Side-chain swaps in a minibinder against a thiamine phosphate synthase/TenI domain-containing protein

The target is a thiamine phosphate synthase/TenI domain-containing protein from an Alphaproteobacteria bacterium.

Target sequence: MKQGLYLICGAETPDPITSFAKEKAGRPDALLCDPAGMTDAELRKFAAAVQAENVAFIVKNDVETALRIGADGVQIDYRPDIKKIRSKIGDIALGVLCATRDEAMRAGEAGADYIGFDGENAKELTEWWAELFNLPCVDFNPSDSSDSADFRVKPLGG

Starting binder sequence: MPSRFLRLLREIYERRREESIAVYYDEEGRIVIVPATPVPPSIFVPSKPLEPGEEPTEEEGREILEKAYGP

Predicted structure:
Amino acid sequence: MKQGLYLICGAETPDPITSFAKEKAGRPDALLCDPAGMTDAELRKFAAAVQAENVAFIVKNDVETALRIGADGVQIDYRPDIKKIRSKIGDIALGVLCATRDEAMRAGEAGADYIGFDGENAKELTEWWAELFNLPCVDFNPSDSSDSADFRVKPLGG
Amino acid sequence: MPSRFLRLLREIYERRREESIAVYYDEEGRIVIVPATPVPPSIFVPSKPLEPGEEPTEEEGREILEKAYGP
């Protein structure tokens, strides 16, 4: 019914803890962190700040880093070996970012907890997915995100 | 232990599944239409609400699959 809120923290965010503090009143459900350029110590500190607010800390792509720092999940780009990743990560959230209908259907079968779409076709793919499939989805285009997605997306900023 | 977010994702999925059908092609290319509640992990599940006591027709199943797979 109401869309959840999914925050995004890119690698160029210059003070992610302070930026997150400005957004927590919006009661976000999750935050996607690009770990590029951050040490494990920095990631653990940021994750702890986010998790203290009951917000899931999701690491972008880097499965090993997600496990090492105690993240609440990982979001990967589509790849054929998703079942292997599902097995490896255990009971944390698995998001799969998909570019096509086929990738999304395969990711759902392979054990994704949510499907994400980005890029030029994200709105069309999100609306198609939401009409036909039960798994939650996220439209990662922040400027034209579909109302059919289960979570609206907001870049961490301020 | 699962995060609040993972629990939310799973609750959304399970609630929708209880109200939907599963539509898929079997290995011989035949359209299968079943209630979604006992669905094997390899089957994707369309998010179409079930009307009480009403099964979709083969034509409705084909339309769902055409939307899913496209041209």
């Amino acid at each position: 019914m109401k869309q959840g809120l999914y925050l995004i923290c890119g690698a160029e965010t210059p003070d992610p803890i302070t930026s997150f503090a400005k957004e927590k009143a919006g009661r976000p459900d999750a935050l996607l962190c690009d770990p590029a350029g951050m040490t494990d110590a920095e990631l653990r500190k940021f994750a702890a700040a986010v998790q203290a607010e009951n917000v899931a800390f999701i690491v972008k792509n880097d499965v090993e880093t997600a496990l090492r720092i105690g993240a609440d999940g990982v979001q990967i780009d589509y790849r054929p070996d998703i079942k292997k990743i599902r097995s490896k990560i255990g009971d944390i959230a698995l998001g799969v970012l998909c570019a096509t209908r086929d990738e999304a259907m395969r990711a759902g079968e392979a054990g994704a907890d949510y499907i994400g779409f980005d890029g030029e076709n994200a709105k069309e793919l999100t609306e198609w997915w939401a009409e036909l499939f039960n798994l939650p989805c996220v439209d990662f285009n922040p400027s034209d995100s579909s109302d059919s997605a289960d979570f609206r997306v907001k870049p961490l900023g301020g | 232990m699962p995060s609040r977010f993972l629990r939310l994702l799973r609750e959304i999925y399970e609630r929708r599944r209880e109200e939907s059908i599963a539509v898929y092609y079997d290995e011989e290319g035949r359209i299968v239409i079943v209630p979604a509640t006992p669905v094997p992990p390899s089957i994707f599940v369309p998010s179409k609400p079930l009307e009480p006591g009403e099964e979709p027709t083969e034509e409705e199943g084909r339309e769902i699959l055409e939307k899913a797979y496209g041209p």

All structures and outcomes here are predictions from a structural model, plausible but untested by experiment.

1. Problem: The binder's loop residue Pro46 is swapped for a large aromatic, P46W. How does the design fare? Solution: Predicted binding is about unchanged, so the starting design stays. Pro46 only brushes the target's Leu132, Phe133 and Asn134. Trp46 forms a backbone hydrogen bond with Leu132, but its ring finds no steady packing, which may be why the bulk adds nothing.

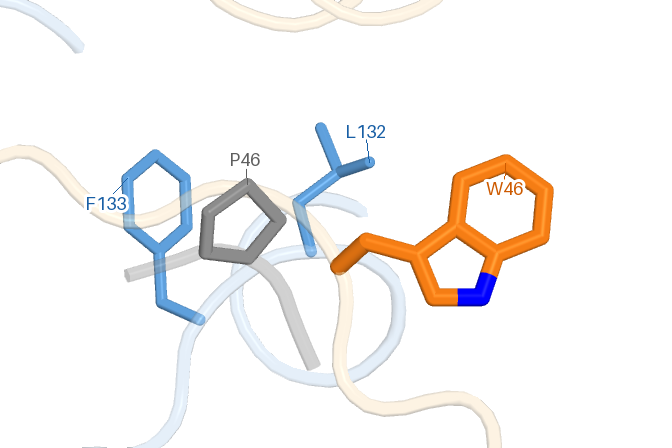
P46W beside target Leu132 and Phe133, with the old side chain gray, the new one orange and target residues blue. Throughout, dashed lines are the polar contacts of just the one model drawn; the text counts only contacts that most of the models share.

2. Problem: What follows from pairing F5H, in the binder's first helix, with S47D, in its third strand? Solution: The design is predicted to bind far more weakly, and it cannot be placed reliably on the target. Phe5 had nestled in a largely hydrophobic target pocket that includes Tyr6, Ala30, Ala56, Ile58, Ala93, Tyr114 and Phe151, while Ser47 hydrogen-bonded to target Leu132 and Asn134. A polar ring in the pocket or a new charge on the strand could be responsible.

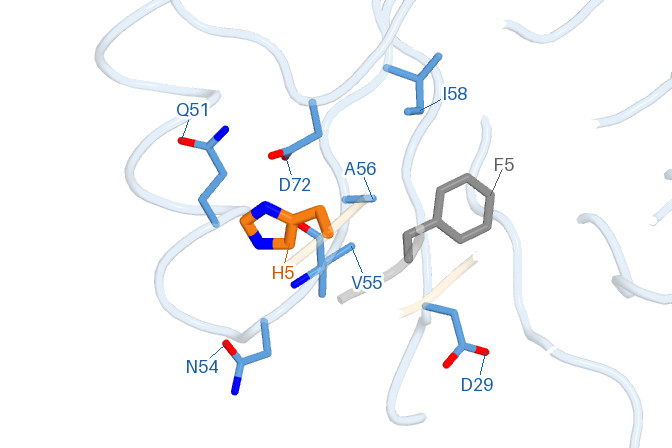
F5H with target residues including Asp29, Ala56 and Ile58.

3. Problem: What do I12L and R16M do together in the first helix? Solution: They are predicted to weaken binding greatly, leaving the binder's position uncertain. Ile12 had rested against target Pro136, and Arg16 made a salt bridge with target Asp150 and a hydrogen bond to the Asn134 backbone. Methionine can replace neither polar link, a plausible cause, although leucine's different branching may also matter.

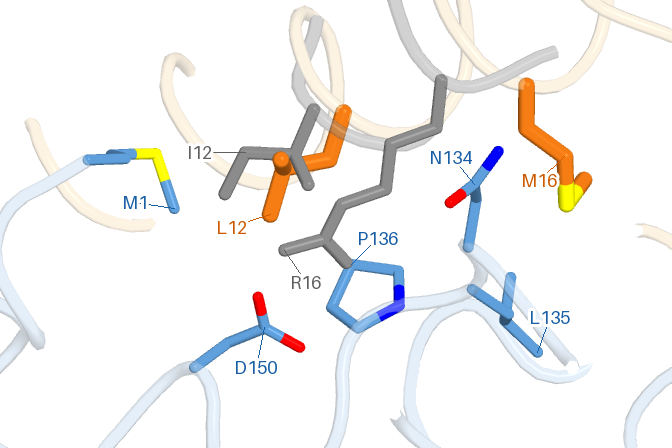
I12L and R16M with target Met1, Asn134, Leu135, Pro136 and Asp150.

4. Problem: How does R16L fare alongside S20H, in the first strand? Solution: The pair comes out far behind in the prediction, with no dependable bound arrangement. Arg16 and Ser20 had both hydrogen-bonded to target Asn134, and leucine cannot pair with target Asp150. Another setback with a nonpolar residue at position 16 suggests that the arginine matters, though neither design changes it alone.

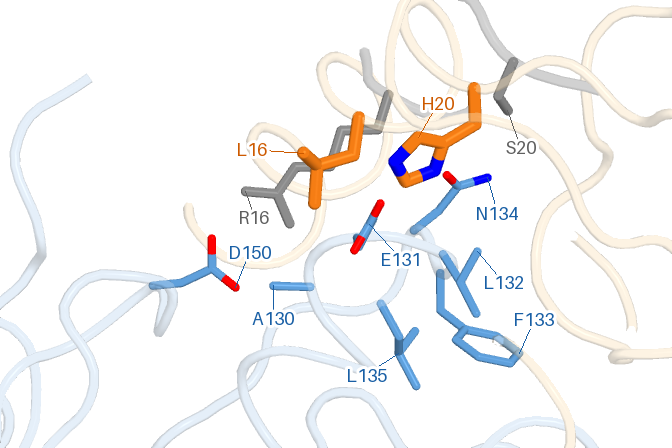
R16L and S20H with target Ala130 through Leu135 and Asp150.

5. Problem: What happens with L9K in the first helix and Y69A in the second? Solution: Predicted binding is much weaker, and no clear docking emerges. Leu9 had lain against the target's Tyr114, Pro136 and Phe151, and Tyr69 against its Met105. Lysine brings a charge to a greasy patch and alanine removes a packing ring, so either swap could account for the loss.

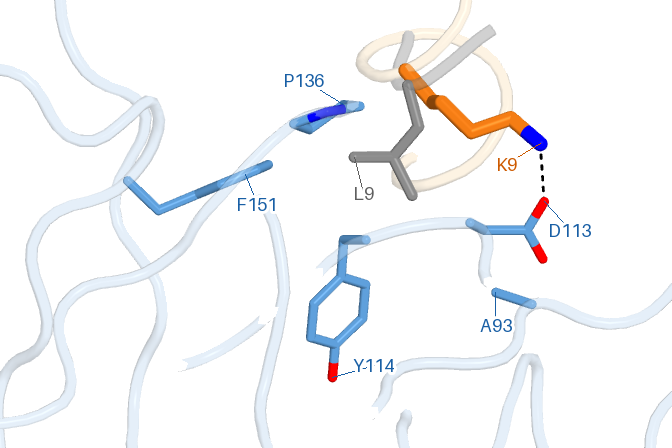
L9K with target residues including Tyr114, Pro136 and Phe151.

6. Problem: Near the binder's N-terminus, what is the effect of P2S with F5E? Solution: The combination is predicted to be very harmful, and the modelled complex becomes unreliable. Pro2, in a loop, had only grazed target Asp91, whereas Phe5 filled the pocket. Glutamate is the likelier culprit, since burying a negative charge near target Asp29 should be costly, but the swaps are not separated.

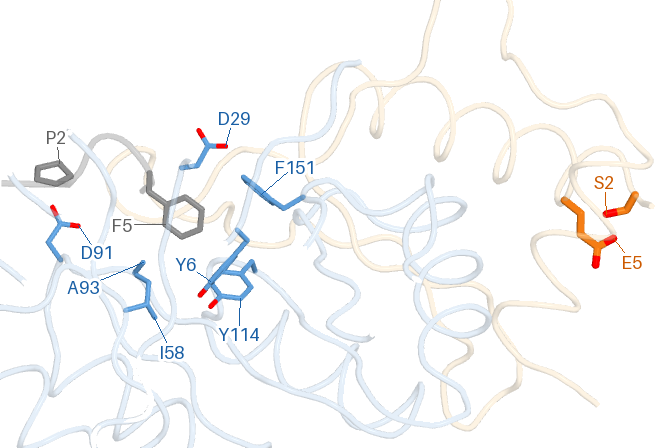
P2S and F5E laid onto the earlier design's pose, with target residues including Tyr6, Asp29, Asp91 and Phe151.

7. Problem: What does F5P do by itself? Solution: It is predicted to weaken binding severely, with no trustworthy placement of the binder. Here the loss belongs to position 5 alone. Proline lacks the aromatic ring that reached target Tyr6, Tyr114 and Phe151, and it may also distort the start of the helix.

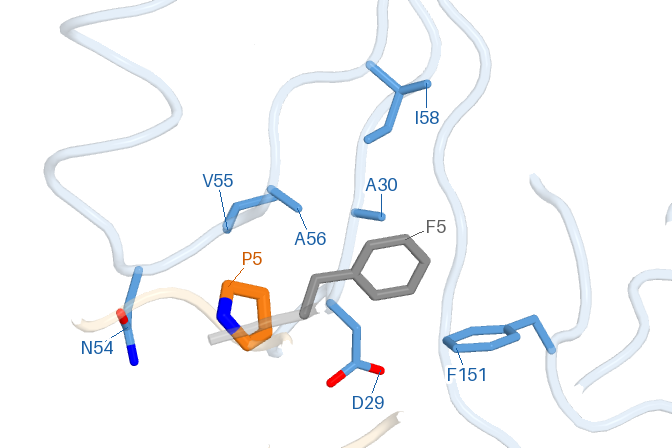
F5P with target residues including Ala30, Ala56, Ile58 and Phe151.

8. Problem: G61A adds a methyl group to the second helix. What is the result? Solution: This design is predicted to bind more tightly and becomes the best design so far. Neither Gly61 nor Ala61 keeps in touch with the target, so contacts do not explain the gain. Alanine favors helices more than glycine does and may steady the binder's own fold.

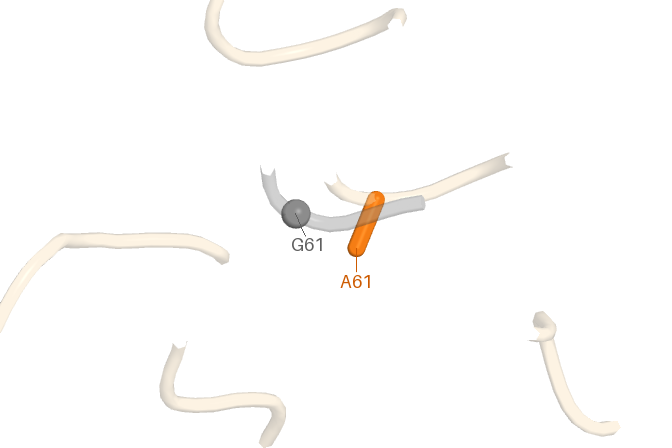
G61A, with no target residue near enough to be drawn.

9. Problem: With Ala61 in place, how does G70L in the C-terminal loop compare? Solution: The swap is predicted to be harmless but no help, and it is not kept. Gly70 hardly reaches target Arg101, while Leu70 packs against it. Leaning a chain end on a flexible, charged side chain probably buys little.

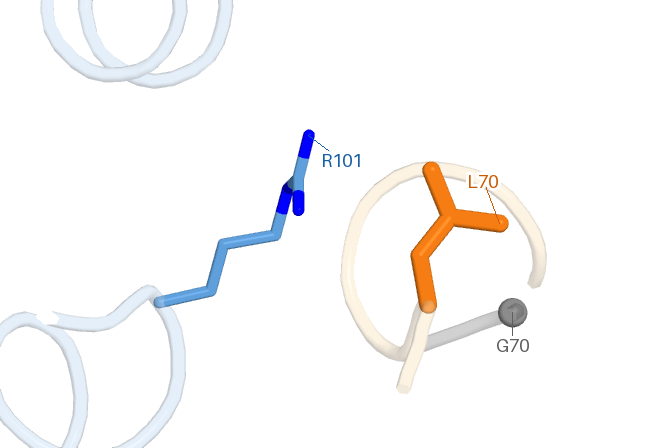
G70L beside target Arg101.

10. Problem: What comes of putting a charge in a binder loop with V45K? Solution: Predicted binding is weaker than for the best design so far. Val45 skims target Phe133, whereas Lys45 makes a backbone hydrogen bond with target Leu132. That bond needs no lysine side chain and may reflect a shifted loop, with the charge poorly suited to these nonpolar neighbors.

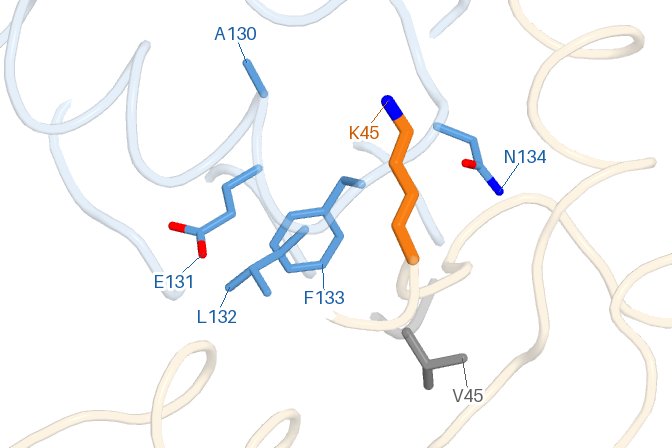
V45K, with the old binder laid onto the new pose beside target Ala130 through Asn134.

11. Problem: How does the binder respond to R15E in the first helix plus P38D in a loop? Solution: It comes out ahead in the prediction, and both swaps join Ala61. Arg15 had no lasting target contact, Glu15 just grazes target Met1, and position 38 has no steady partner before or after. Binder Ser47 even loses its hydrogen bond to target Asn134. The contacts do not explain the gain, and neither swap can be credited alone.

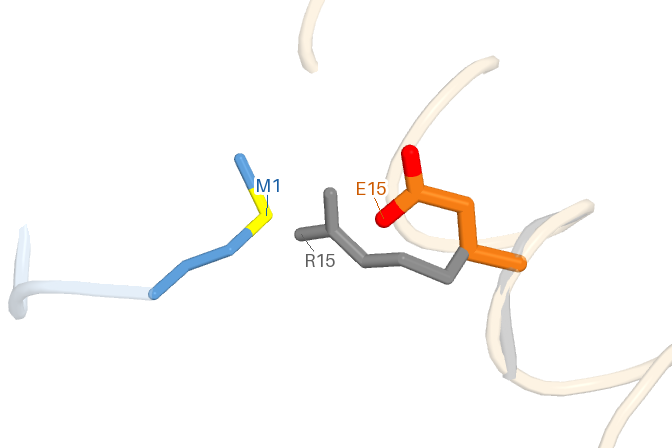
R15E beside target Met1.

12. Problem: What about two conservative swaps, I43L in a loop and K48R in the third strand? Solution: Together they are predicted to strengthen binding, and both are carried forward. Position 43 makes no steady target contact either way, while Arg48 lightly touches target Glu131, which Lys48 did not. The hydrogen bond from binder Ser47 to target Asn134 returns. The pair may seat this strand better, though their shares are unknown.

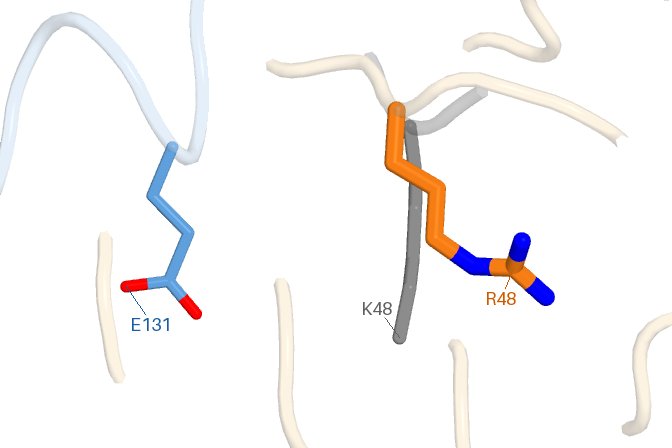
K48R beside target Glu131.

13. Problem: P2V in the opening loop accompanies K67E in the second helix. Where does this design stand? Solution: It falls behind the best design so far in the prediction. Val2 packs against target Asp91 more fully than proline did. Glu67 keeps the backbone hydrogen bond to target Trp128 and the packing on Leu132, and adds a backbone bond to Arg101, but the salt bridge with target Glu131 is gone. Placing like charges together may outweigh the added contacts.

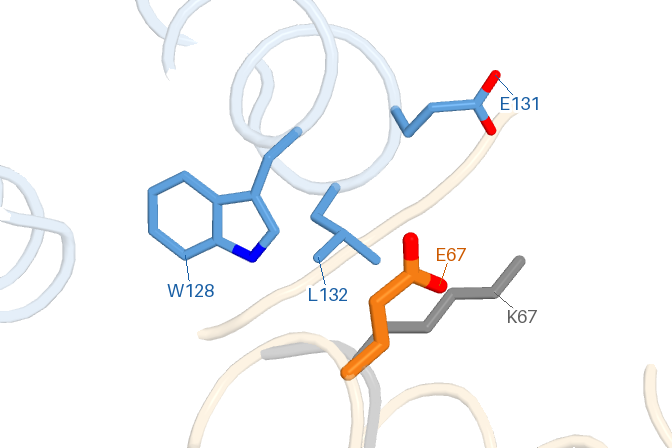
K67E with target Trp128, Glu131 and Leu132.

14. Problem: What happens when two binder phenylalanines change, through F5I and F44H? Solution: The design is predicted to bind more weakly. In the target's pocket, Ile5 holds only Ala56 and Phe151. Loop residue Phe44 by now lies against target Gly108, Glu109, Trp129, Phe133 and Leu135; His44 keeps Gly108 and Leu135 and hydrogen-bonds to the Gly108 backbone, but loses the aromatic partners. Salt bridges from binder Arg4 and Arg10 to target Asp29 and Asp91 also vanish, as does Ser47's bond to target Asn134. Thinner packing at both sites probably contributes.

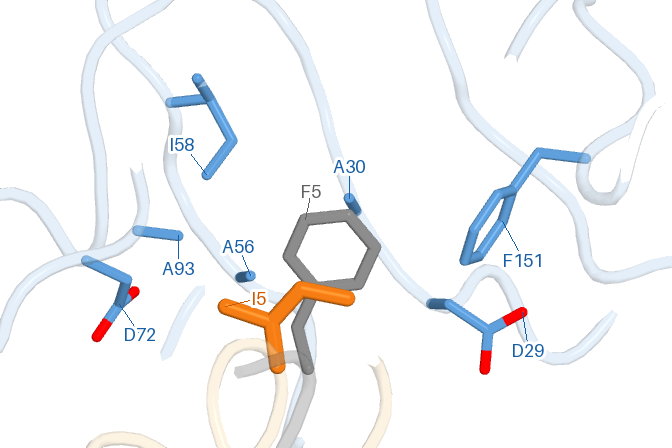
F5I with target residues including Ala56, Ile58 and Phe151.

15. Problem: How does F5I fare when its partner is the adjacent L6M? Solution: Predicted binding is far weaker than for the best design so far. Ile5 retains only target Ala56, and Met6 keeps Leu6's contacts with target Ile92, Ala93 and Asp113 but drops Asp91. Binder Leu8 picks up target Asp29, while binder Ser3 and Arg4 let go of target Asp72, Asp29 and Asn54. The start of the helix seems to shift, suggesting that position 5 needs size and shape as well as hydrophobicity, though Met6 may share the blame.

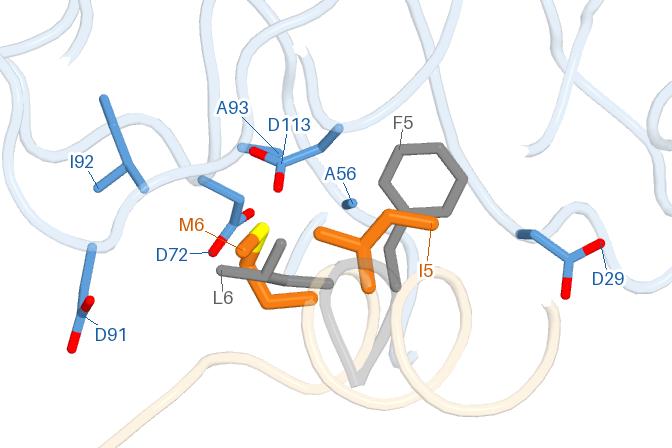
F5I and L6M with target residues including Ala56, Asp91, Ile92, Ala93 and Asp113.

16. Problem: What do the loop swaps S42A and P46S do together? Solution: They are predicted to be very harmful. Ala42 loses serine's faint touch on target Glu109. Ser46 trades proline's packing on target Phe133 for hydrogen bonds to the Leu132 backbone and Asn134. Binder Arg4 and Lys67 gain contacts with target Asn54 and Arg101, but binder Phe44 comes away from target Leu135. Proline's rigidity may help position the loop, although tryptophan was tolerated there in the starting design, so the cause remains uncertain.

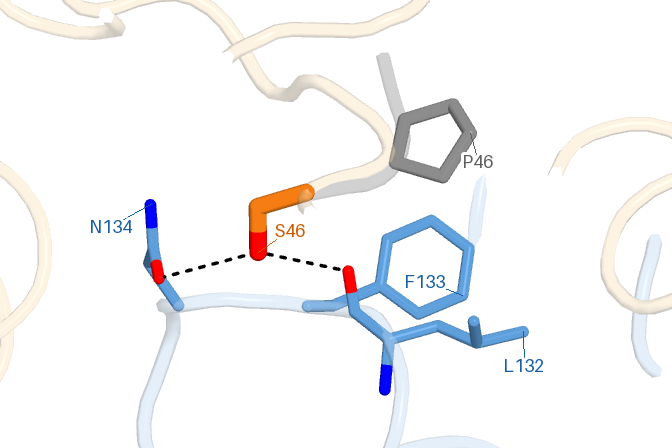
P46S with target Leu132, Phe133 and Asn134.

17. Problem: What results from F44D in the loop with K67R in the second helix? Solution: The design comes out far behind in the prediction. Of the target patch that Phe44 covered, Asp44 touches only Gly108. Arg67 preserves the links to target Trp128 and Glu131, packing on Glu131 instead of Leu132. Aspartate is the more probable cause, since it puts a small, charged group at a mostly hydrophobic site beside target Glu109, but it is not tried alone.

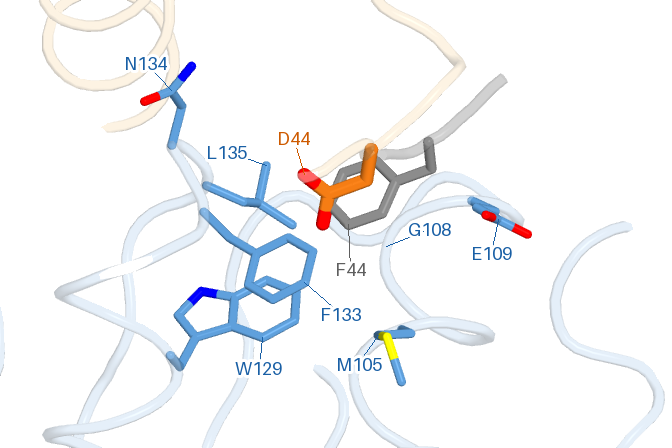
F44D with target residues including Gly108, Glu109, Trp129, Phe133 and Leu135.

The best design overall is design 12, which carries R15E, P38D, I43L, K48R and G61A. It is predicted to bind far more tightly than the start, with a confidently modelled interface.

Final binder sequence: MPSRFLRLLREIYEERREESIAVYYDEEGRIVIVPATDVPPSLFVPSRPLEPGEEPTEEEAREILEKAYGP

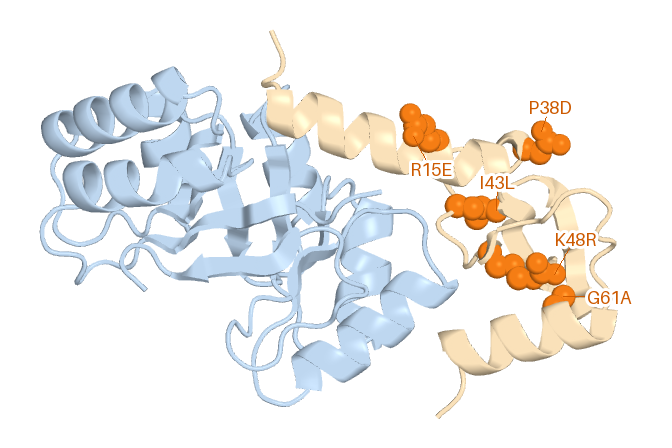
The whole final complex, with the target pale blue, the binder pale orange and side chains that differ from the start as orange spheres.

The predictions favor a large aromatic side chain at binder position 5, filling the target pocket around Tyr6, Ile58, Tyr114 and Phe151, with nonpolar Leu6, Leu9 and Ile12 alongside. On the evidence of paired swaps, they also favor an aromatic ring at position 44 against target Trp129 and Phe133, and positive side chains at 16 and 67 facing target Asp150 and Glu131. A small, neutral Ser47 ties the binder's strand to target Leu132 and Asn134.

They disfavor charged or smaller residues at the hydrophobic anchors and the loss of those salt bridges, and extra backbone hydrogen bonds offer no dependable compensation. The predicted gains come from leaving the anchors intact and adjusting positions with little or no target contact, as in replacing a helix glycine with alanine.